# Nanobody variants against a Streptomyces carrier domain-containing protein

The target is a carrier domain-containing protein from Streptomyces.

Target sequence: MTVHQEPRSDTERLVAEIWQEVLGIDGVGAHDNFFELGGHSLLATQVANKIDLLTDVQIDLKFFFRNPTVADLARHLLDLLREES

Starting nanobody, numbered sequentially along the chain: QVQLQESGGGLVQPGGSLRLSCSASGSIYIFDIMGWYRQALGKQRELVANIDDDGYTMYIDSVKGRFTISRDNAKNMVYLQMNSLKPEDTAVYFCNAVRQNPYNPNLYDNYWGQGTQVTVSS

Here is the predicted structure of the unmutated complex.
Amino acid sequence: MTVHQEPRSDTERLVAEIWQEVLGIDGVGAHDNFFELGGHSLLATQVANKIDLLTDVQIDLKFFFRNPTVADLARHLLDLLREES
Amino acid sequence: QVQLQESGGGLVQPGGSLRLSCSASGSIYIFDIMGWYRQALGKQRELVANIDDDGYTMYIDSVKGRFTISRDNAKNMVYLQMNSLKPEDTAVYFCNAVRQNPYNPNLYDNYWGQGTQVTVSS
Repeated sequence: MTVHQEPRSDTERLVAEIWQEVLGIDGVGAHDNFFELGGHSLLATQVANKIDLLTDVQIDLKFFFRNPTVADLARHLLDLLREES
Repeated sequence: QVQLQESGGGLVQPGGSLRLSCSASGSIYIFDIMGWYRQALGKQRELVANIDDDGYTMYIDSVKGRFTISRDNAKNMVYLQMNSLKPEDTAVYFCNAVRQNPYNPNLYDNYWGQGTQVTVSS
């Protein structure tokens, strides 16, 4: 059972929207697990590629697999964006 | 060219155990992530477990405590020990391997085996 919490930041909202598009679902919460929502390795690569297209930041797929929630991925993305600025 | 071959499937009674194996051939590069997925009749393929090249594992909730994934990087093998099997574990189990493309680091290569049937009779 995951805790259903709405995305709380612009970065979490972006990640959740990408997941919704890639997974074909609505209502992705900040603490939902990508793989419990029906995600798999091919869809994970599509998520990473879409983030790269939109932000010019490549998410490490091993990080994603180890930390498969919207909140964790969004925090990581934000950290990477701050490092490049 | 990469090829994945599963083995170890079969028919087992509820409460029984099976050990799946998957061998990967055709790559000089280690895979970043290897894993097991399953697809029951009429259902979508779902993750069961992943293991990365450092040994970090992740399982879906329905199999935690019953299934154990492991890998042998020297032999390019991944295994799934399935204990306390239930009828709902009945599915075709697929081996998956993922690596960063050796020629374009922004891309990932995804490989799948043909699958092995696991049937838990009720």

All structures here are computed, and every binding outcome is a prediction drawn from those modelled interfaces, with nothing measured.

1. N to D at position 106, in CDR3, leaves predicted binding about the same. The asparagine only grazes target N49 and Q58, so there is little to lose. The aspartate puts a negative charge near target D52, apparently at little cost, and the starting design remains the parent sequence.

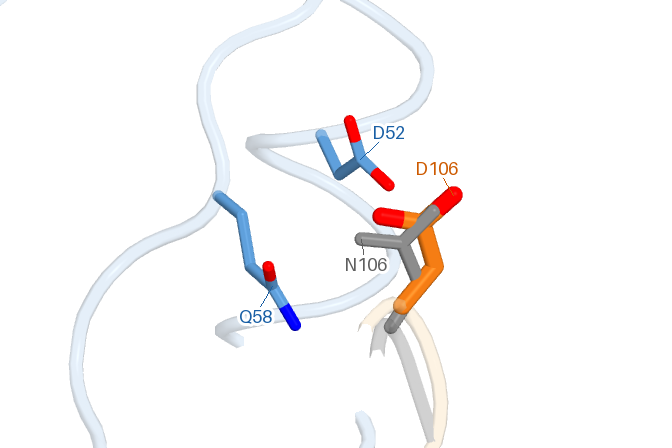
N to D at position 106 beside target D52 and Q58, with the old side chain gray, the new one orange and target residues blue. Throughout, dashed lines are the polar contacts of just the one model drawn; the discussion ignores those that don't recur across predictions.

2. With D to Q at position 52 in CDR2 and N to R at position 104 in CDR3, the nanobody is predicted to bind more tightly. The aspartate lies against target K62 and forms a salt bridge with target R66. The longer, neutral glutamine still touches K62 and hydrogen-bonds to both its backbone and R66, although binder D54 loses its salt bridge to K62. Neither residue at 104 makes a lasting contact, which points to the glutamine without isolating it. Both edits enter the parent sequence.

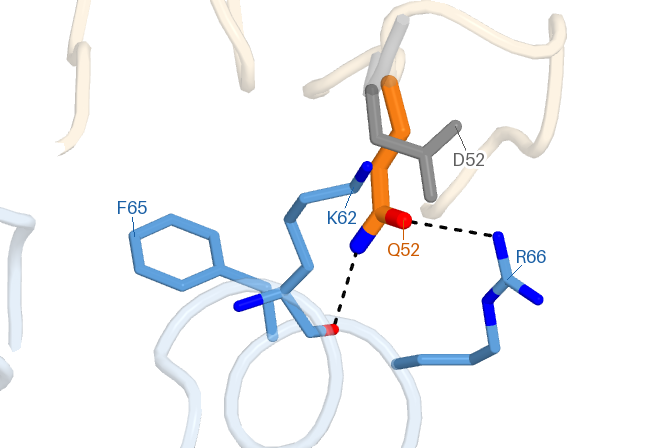
D to Q at position 52, with target K62, F65 and R66.

3. D to L at position 54 in CDR2, together with Y to R at position 108 in CDR3, is expected to hurt badly. In the parent sequence, D54 pairs with target R66, while Y108 rests on target L61 and hydrogen-bonds to its backbone. Leucine cannot form that salt bridge, and arginine brings charge to a hydrophobic contact. The variant has no reliable modelled placement, so either edit could be responsible, and neither is kept.

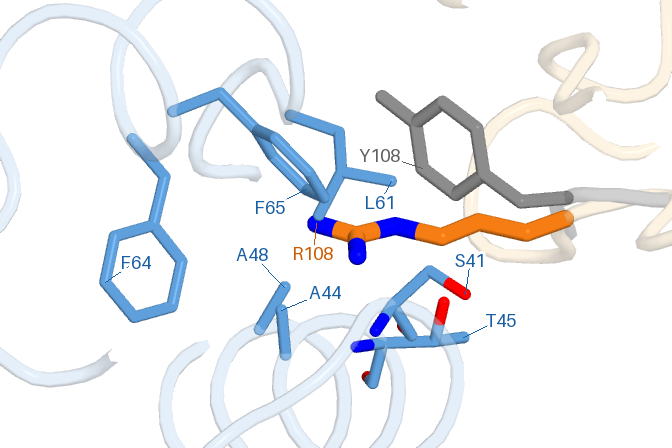
Y to R at position 108, laid onto the parent's pose, with target S41, A44, T45, A48, L61, F64 and F65.

4. A variant with I to T at position 33 in CDR1 and N to G at position 106 is predicted to bind much more weakly. Binder I33 sits against target K62 and F65, and N106 against target Q58. No dependable arrangement emerges for the variant. A smaller, polar threonine plausibly covers the phenylalanine less well, but this pair cannot separate that from the effect of glycine. Both edits are dropped.

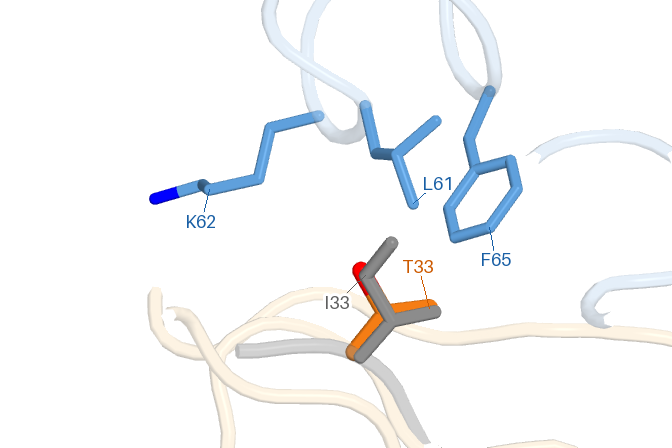
I to T at position 33, with target L61, K62 and F65.

5. Y to D at position 56 in CDR2 and N to R at position 106 make little difference to predicted binding. The aspartate keeps the tyrosine's contact with target R66 and adds a salt bridge. R106 still touches target Q58, now with a backbone hydrogen bond, and pairs with target D52 and D56. Other contacts shift both ways, with binder N50 leaving target F65, for example. The new charge pairs may only repay the cost of shedding water, and the parent sequence stands.

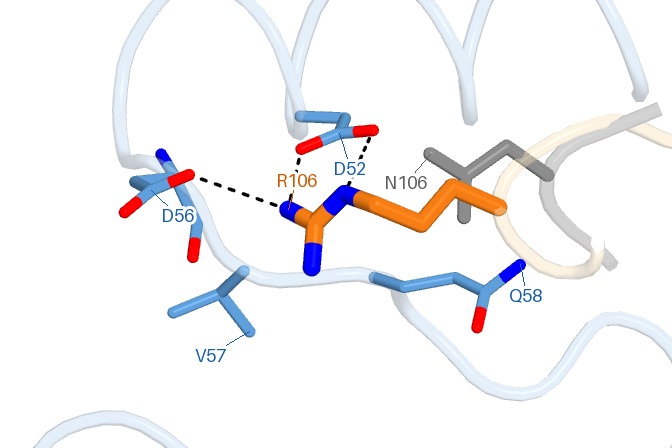
N to R at position 106, with target D52, D56, V57 and Q58.

6. N to V at position 110, in CDR3, is expected to help. The asparagine touches and hydrogen-bonds to target S41. Valine gives up the bond but lies against both S41 and L42, suggesting that this patch of helix prefers a compact hydrophobic partner. Elsewhere, binder I33 gains contact with target L61, and framework Y37 adds a hydrogen bond to target S41. V110 joins the parent sequence.

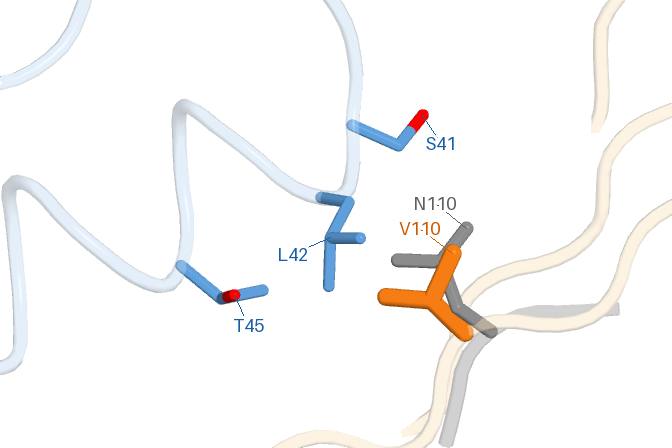
N to V at position 110, with target S41, L42 and T45.

7. Predicted binding holds steady with Y to F at position 56 and N to D at position 106. Phenylalanine lies against target R66 as tyrosine does, so the hydroxyl seems dispensable. D106 keeps the asparagine's backbone hydrogen bond to target Q58 but loses the close packing there. Neither edit is carried forward.

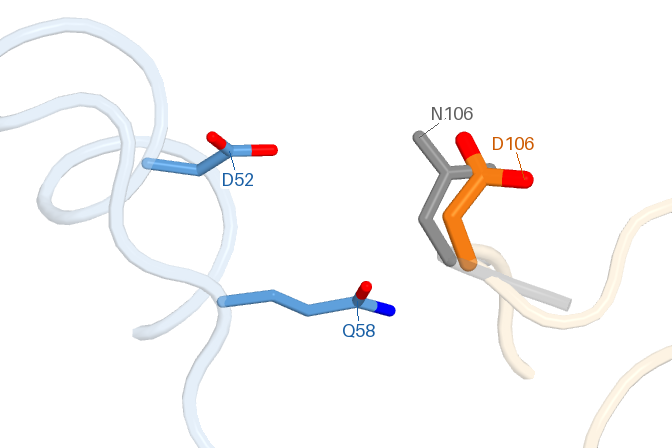
N to D at position 106, with target D52 and Q58.

8. N to D at position 106, now alone in the V110 parent sequence, is again predicted to be neutral. This time both the packing and the hydrogen bond with target Q58 disappear, and the carboxylate sits near target D52. Those Q58 contacts appear to be worth little, and the asparagine stays.

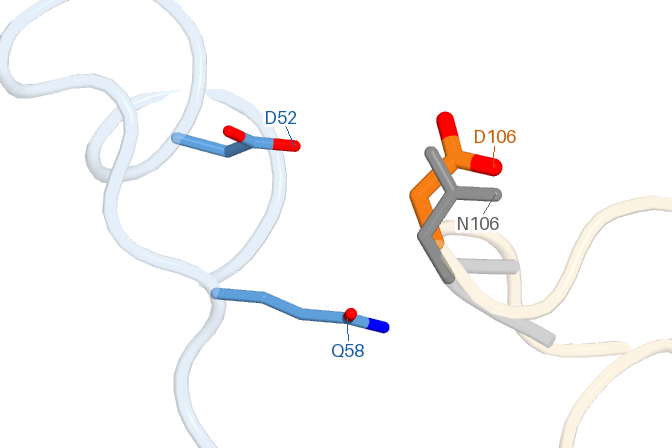
N to D at position 106, shown against target D52 and Q58.

9. Reverting Q to D at position 52 gives a variant predicted to bind more weakly. The glutamine touches target K62 and R66 and hydrogen-bonds to the K62 backbone and to R66, whereas aspartate retains only the K62 contact. Binder D54 regains its salt bridge to K62, but that does not compensate. This single edit supports glutamine's role in variant 2, probably because reach and a hydrogen-bond donor matter more here than another negative charge. Q52 is retained.

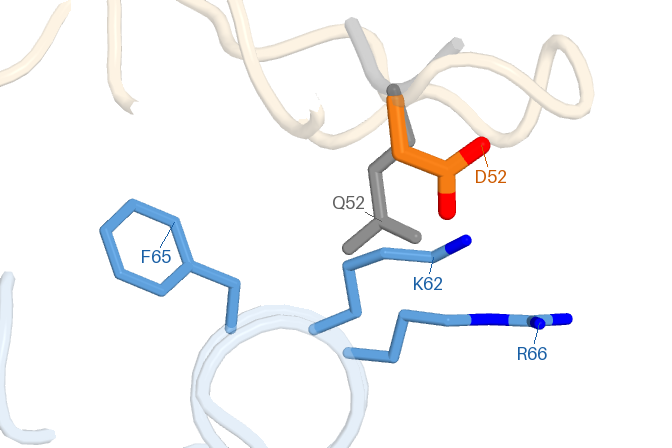
Q to D at position 52, with target K62, F65 and R66.

10. D to Y at position 32 in CDR1, combined with Y to N at position 108, is expected to hurt. Y32 touches target K62 as the aspartate does, but offers the lysine no opposite charge. N108 stays against target L61 without the tyrosine's hydrogen bond to its backbone, and binder Y37 loses its added bond to target S41. The loss cannot be assigned to either edit, and both are set aside.

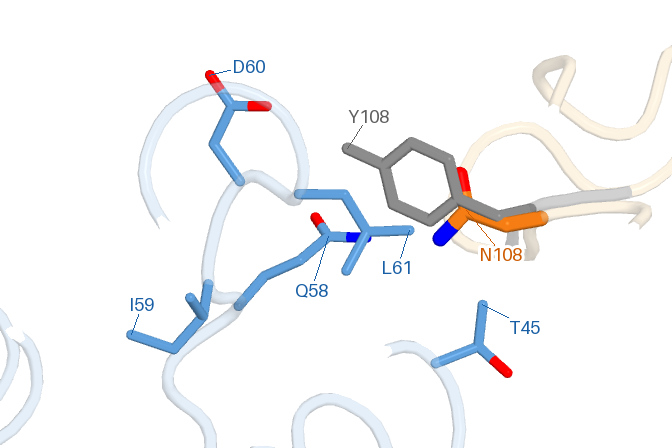
Y to N at position 108, with target T45, Q58, I59, D60 and L61.

11. With P to R at position 105 in CDR3 and V to A at position 110, predicted binding is far weaker. The proline's backbone hydrogen bond to target Q58 gives way to a glancing contact. Alanine only brushes target S41 and no longer reaches L42. A looser loop and an underfilled hydrophobic contact are both plausible causes, and the parent sequence is unchanged.

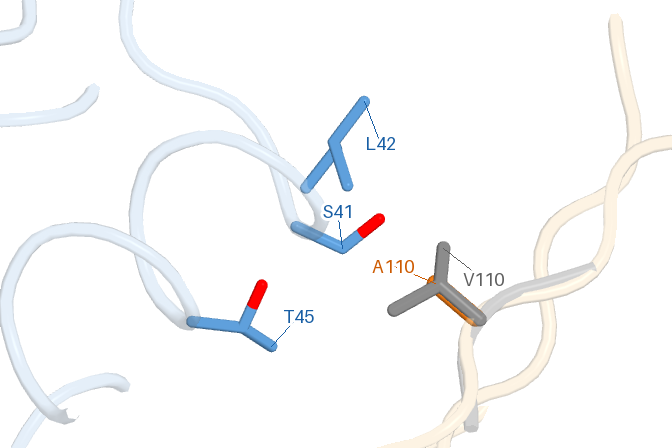
V to A at position 110, with target S41, L42 and T45.

12. N to G at position 106 and L to I at position 107, both in CDR3, have no appreciable predicted effect. Glycine loses the asparagine's hydrogen bond and most of its contact with target Q58, and isoleucine loses the leucine's already faint touch on that residue. Neither is kept. Since glycine is tolerated here, the threonine at 33 becomes the likelier cause in variant 4, although the backgrounds differ.

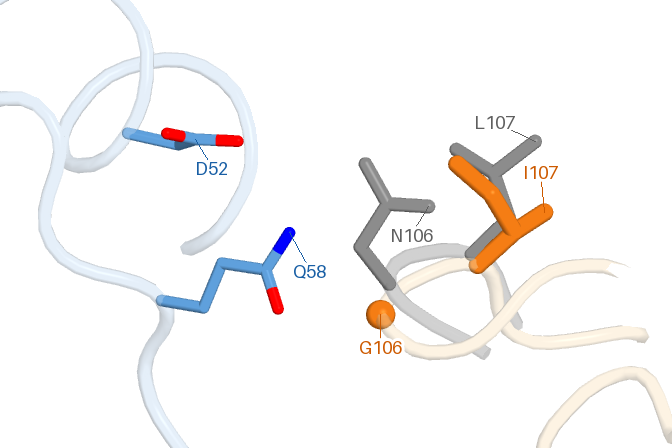
N to G at position 106 and L to I at position 107, with target D52 and Q58.

13. After N to Y at position 106, the nanobody is predicted to bind about as well as before. The ring lies against target Q58 without the asparagine's backbone hydrogen bond, and binder I33 slips off target L61. Accepting so many different side chains suggests that 106 is a peripheral position. The edit is not adopted.

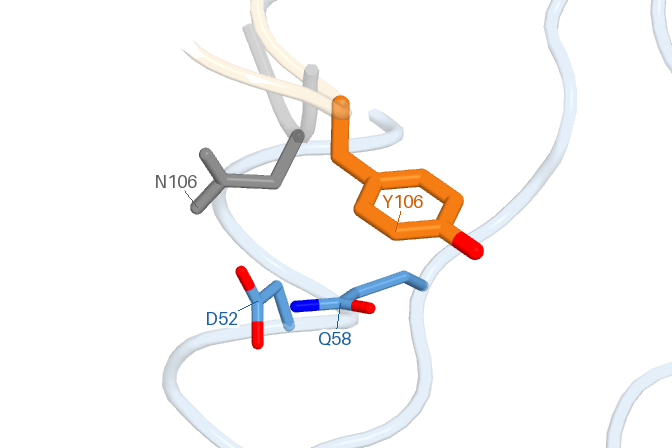
N to Y at position 106, with target D52 and Q58.

14. N to W at position 50 and Y to F at position 56, both in CDR2, are expected neither to help nor to hurt. The asparagine hardly reaches target F65, whereas tryptophan lies against both F65 and R66. F56 preserves the tyrosine's contact with R66. The contacts do not explain why the extra aromatic surface earns nothing, and the parent sequence stays.

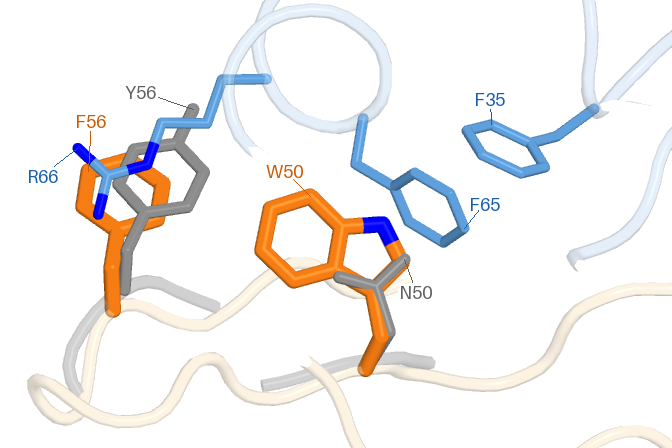
N to W at position 50 and Y to F at position 56, with target F35, F65 and R66.

15. V to L at position 110 is predicted to weaken binding. Leucine keeps the valine's contacts with target S41 and L42 and extends to T45. However, binder I33 loses target L61, Q52 loses its packing against target R66, and Y37 loses its added bond to target S41, while framework I60 and D61 gain contacts with target E36. The larger side chain may tilt the nanobody out of its better fit. Valine stays.

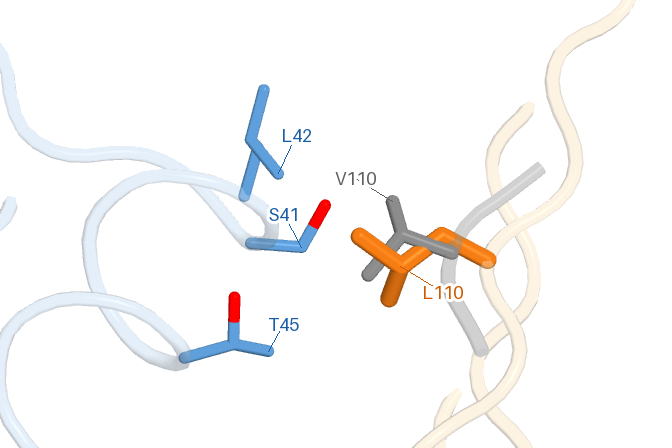
V to L at position 110, with target S41, L42 and T45.

16. M to H at position 58 in CDR2, paired with Y to M at position 108, is expected to hurt severely. In the parent sequence, M58 rests on target P68 and Y108 on target L61. Histidine is more polar and less pliable than methionine, and M108 has no hydroxyl for hydrogen bonding. The variant cannot be placed on the target with any certainty, so the cause is unresolved and both edits are discarded.

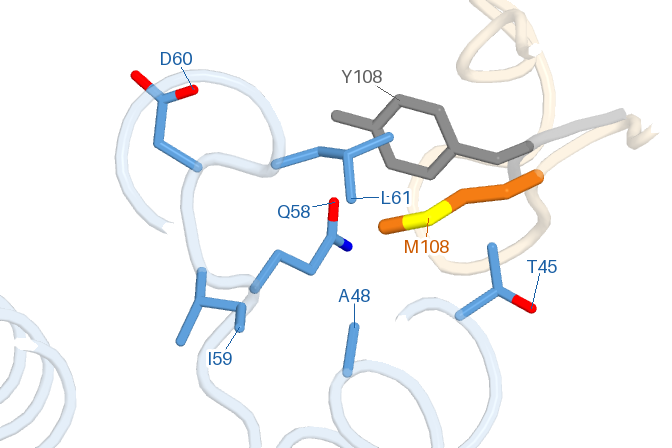
Y to M at position 108, with target T45, A48, Q58, I59, D60 and L61.

17. The variant with D to Q at position 32 and Q to Y at position 52 is predicted to bind far more weakly. Q32 still touches target K62, but without a charge. Y52 spreads over target K62, F65 and R66, replacing the glutamine's hydrogen bonds with a bond to the R66 backbone, and binder I33 loses target L61. Crowding at 52 or the lost charge at 32 could each contribute. Neither edit is kept.

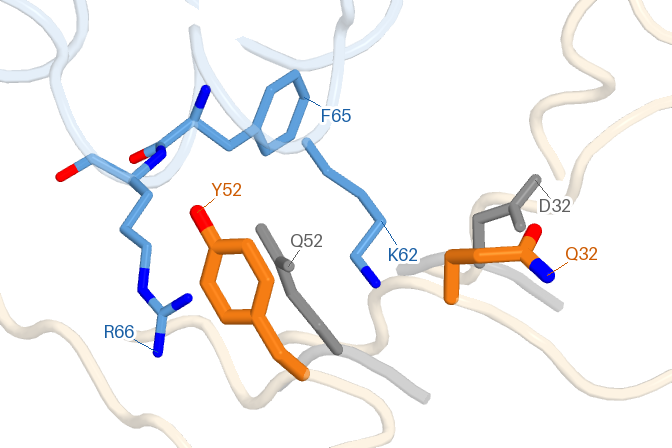
Q to Y at position 52 and D to Q at position 32, with target K62, F65 and R66.

18. Y to G at position 108 is predicted to tighten binding. The tyrosine's packing and hydrogen bond at target L61 are lost, and glycine only skims T45 and L61. Yet salt bridges form between binder D32 and target K62 and between binder R104 and target D52, and binder Q100 hydrogen-bonds to target D60. Glycine probably lets CDR3 settle differently, through space or backbone freedom that arginine, asparagine and methionine would not offer. Binder Y37 loses its added bond to target S41 here too, so that loss alone is a poor explanation for earlier declines. G108 enters the parent sequence.

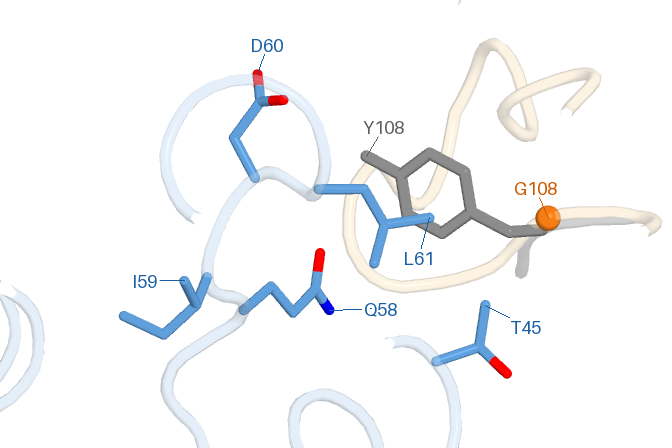
Y to G at position 108, with target T45, Q58, I59, D60 and L61.

Variant 18 is the best design of the run, carrying Q52, R104, G108 and V110. It has a confidently modelled interface and is predicted to bind much more tightly than the starting nanobody.

Final sequence: QVQLQESGGGLVQPGGSLRLSCSASGSIYIFDIMGWYRQALGKQRELVANIQDDGYTMYIDSVKGRFTISRDNAKNMVYLQMNSLKPEDTAVYFCNAVRQNPYRPNLGDVYWGQGTQVTVSS

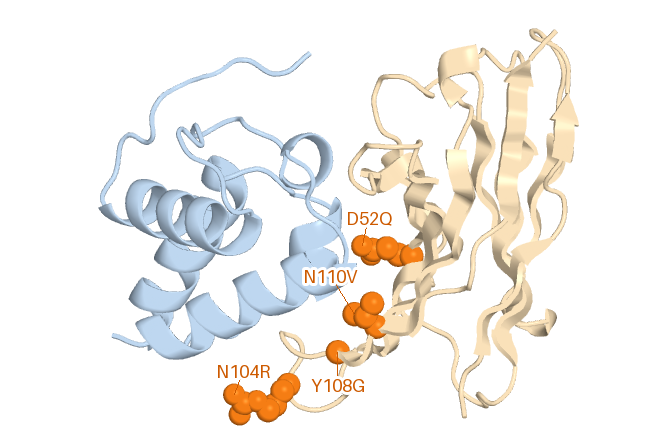
The whole final complex, with the target pale blue, the binder pale orange and side chains that differ from the start as orange spheres.

The predictions favor a binder that engages two neighbouring areas of this target. At the helical patch of target K62, F65 and R66, they favor glutamine at binder position 52, able to hydrogen-bond to the helix backbone and the arginine. Around it sit hydrophobic I33 and the acidic D32, D53 and D54, although none of these is tested alone. At target S41 and L42, they favor valine at 110 over polar asparagine or larger leucine. Binder Y37, N96 and W112 hold target H40 and S41, while L47 and M58 cover target F35.

In CDR3, the predictions favor glycine at 108, with which Q100, R104 and P105 reach target D52, D60 and L61. Position 106 accepts varied side chains in the tyrosine-108 background, and changes at 50 and 56 bring no predicted gain. The clearest things to avoid are aspartate at 52 and leucine at 110. Paired edits also argue, less directly, against a bulky ring at 52, alanine at 110, removing the acids at 32 and 54, or making 33 and 58 more polar.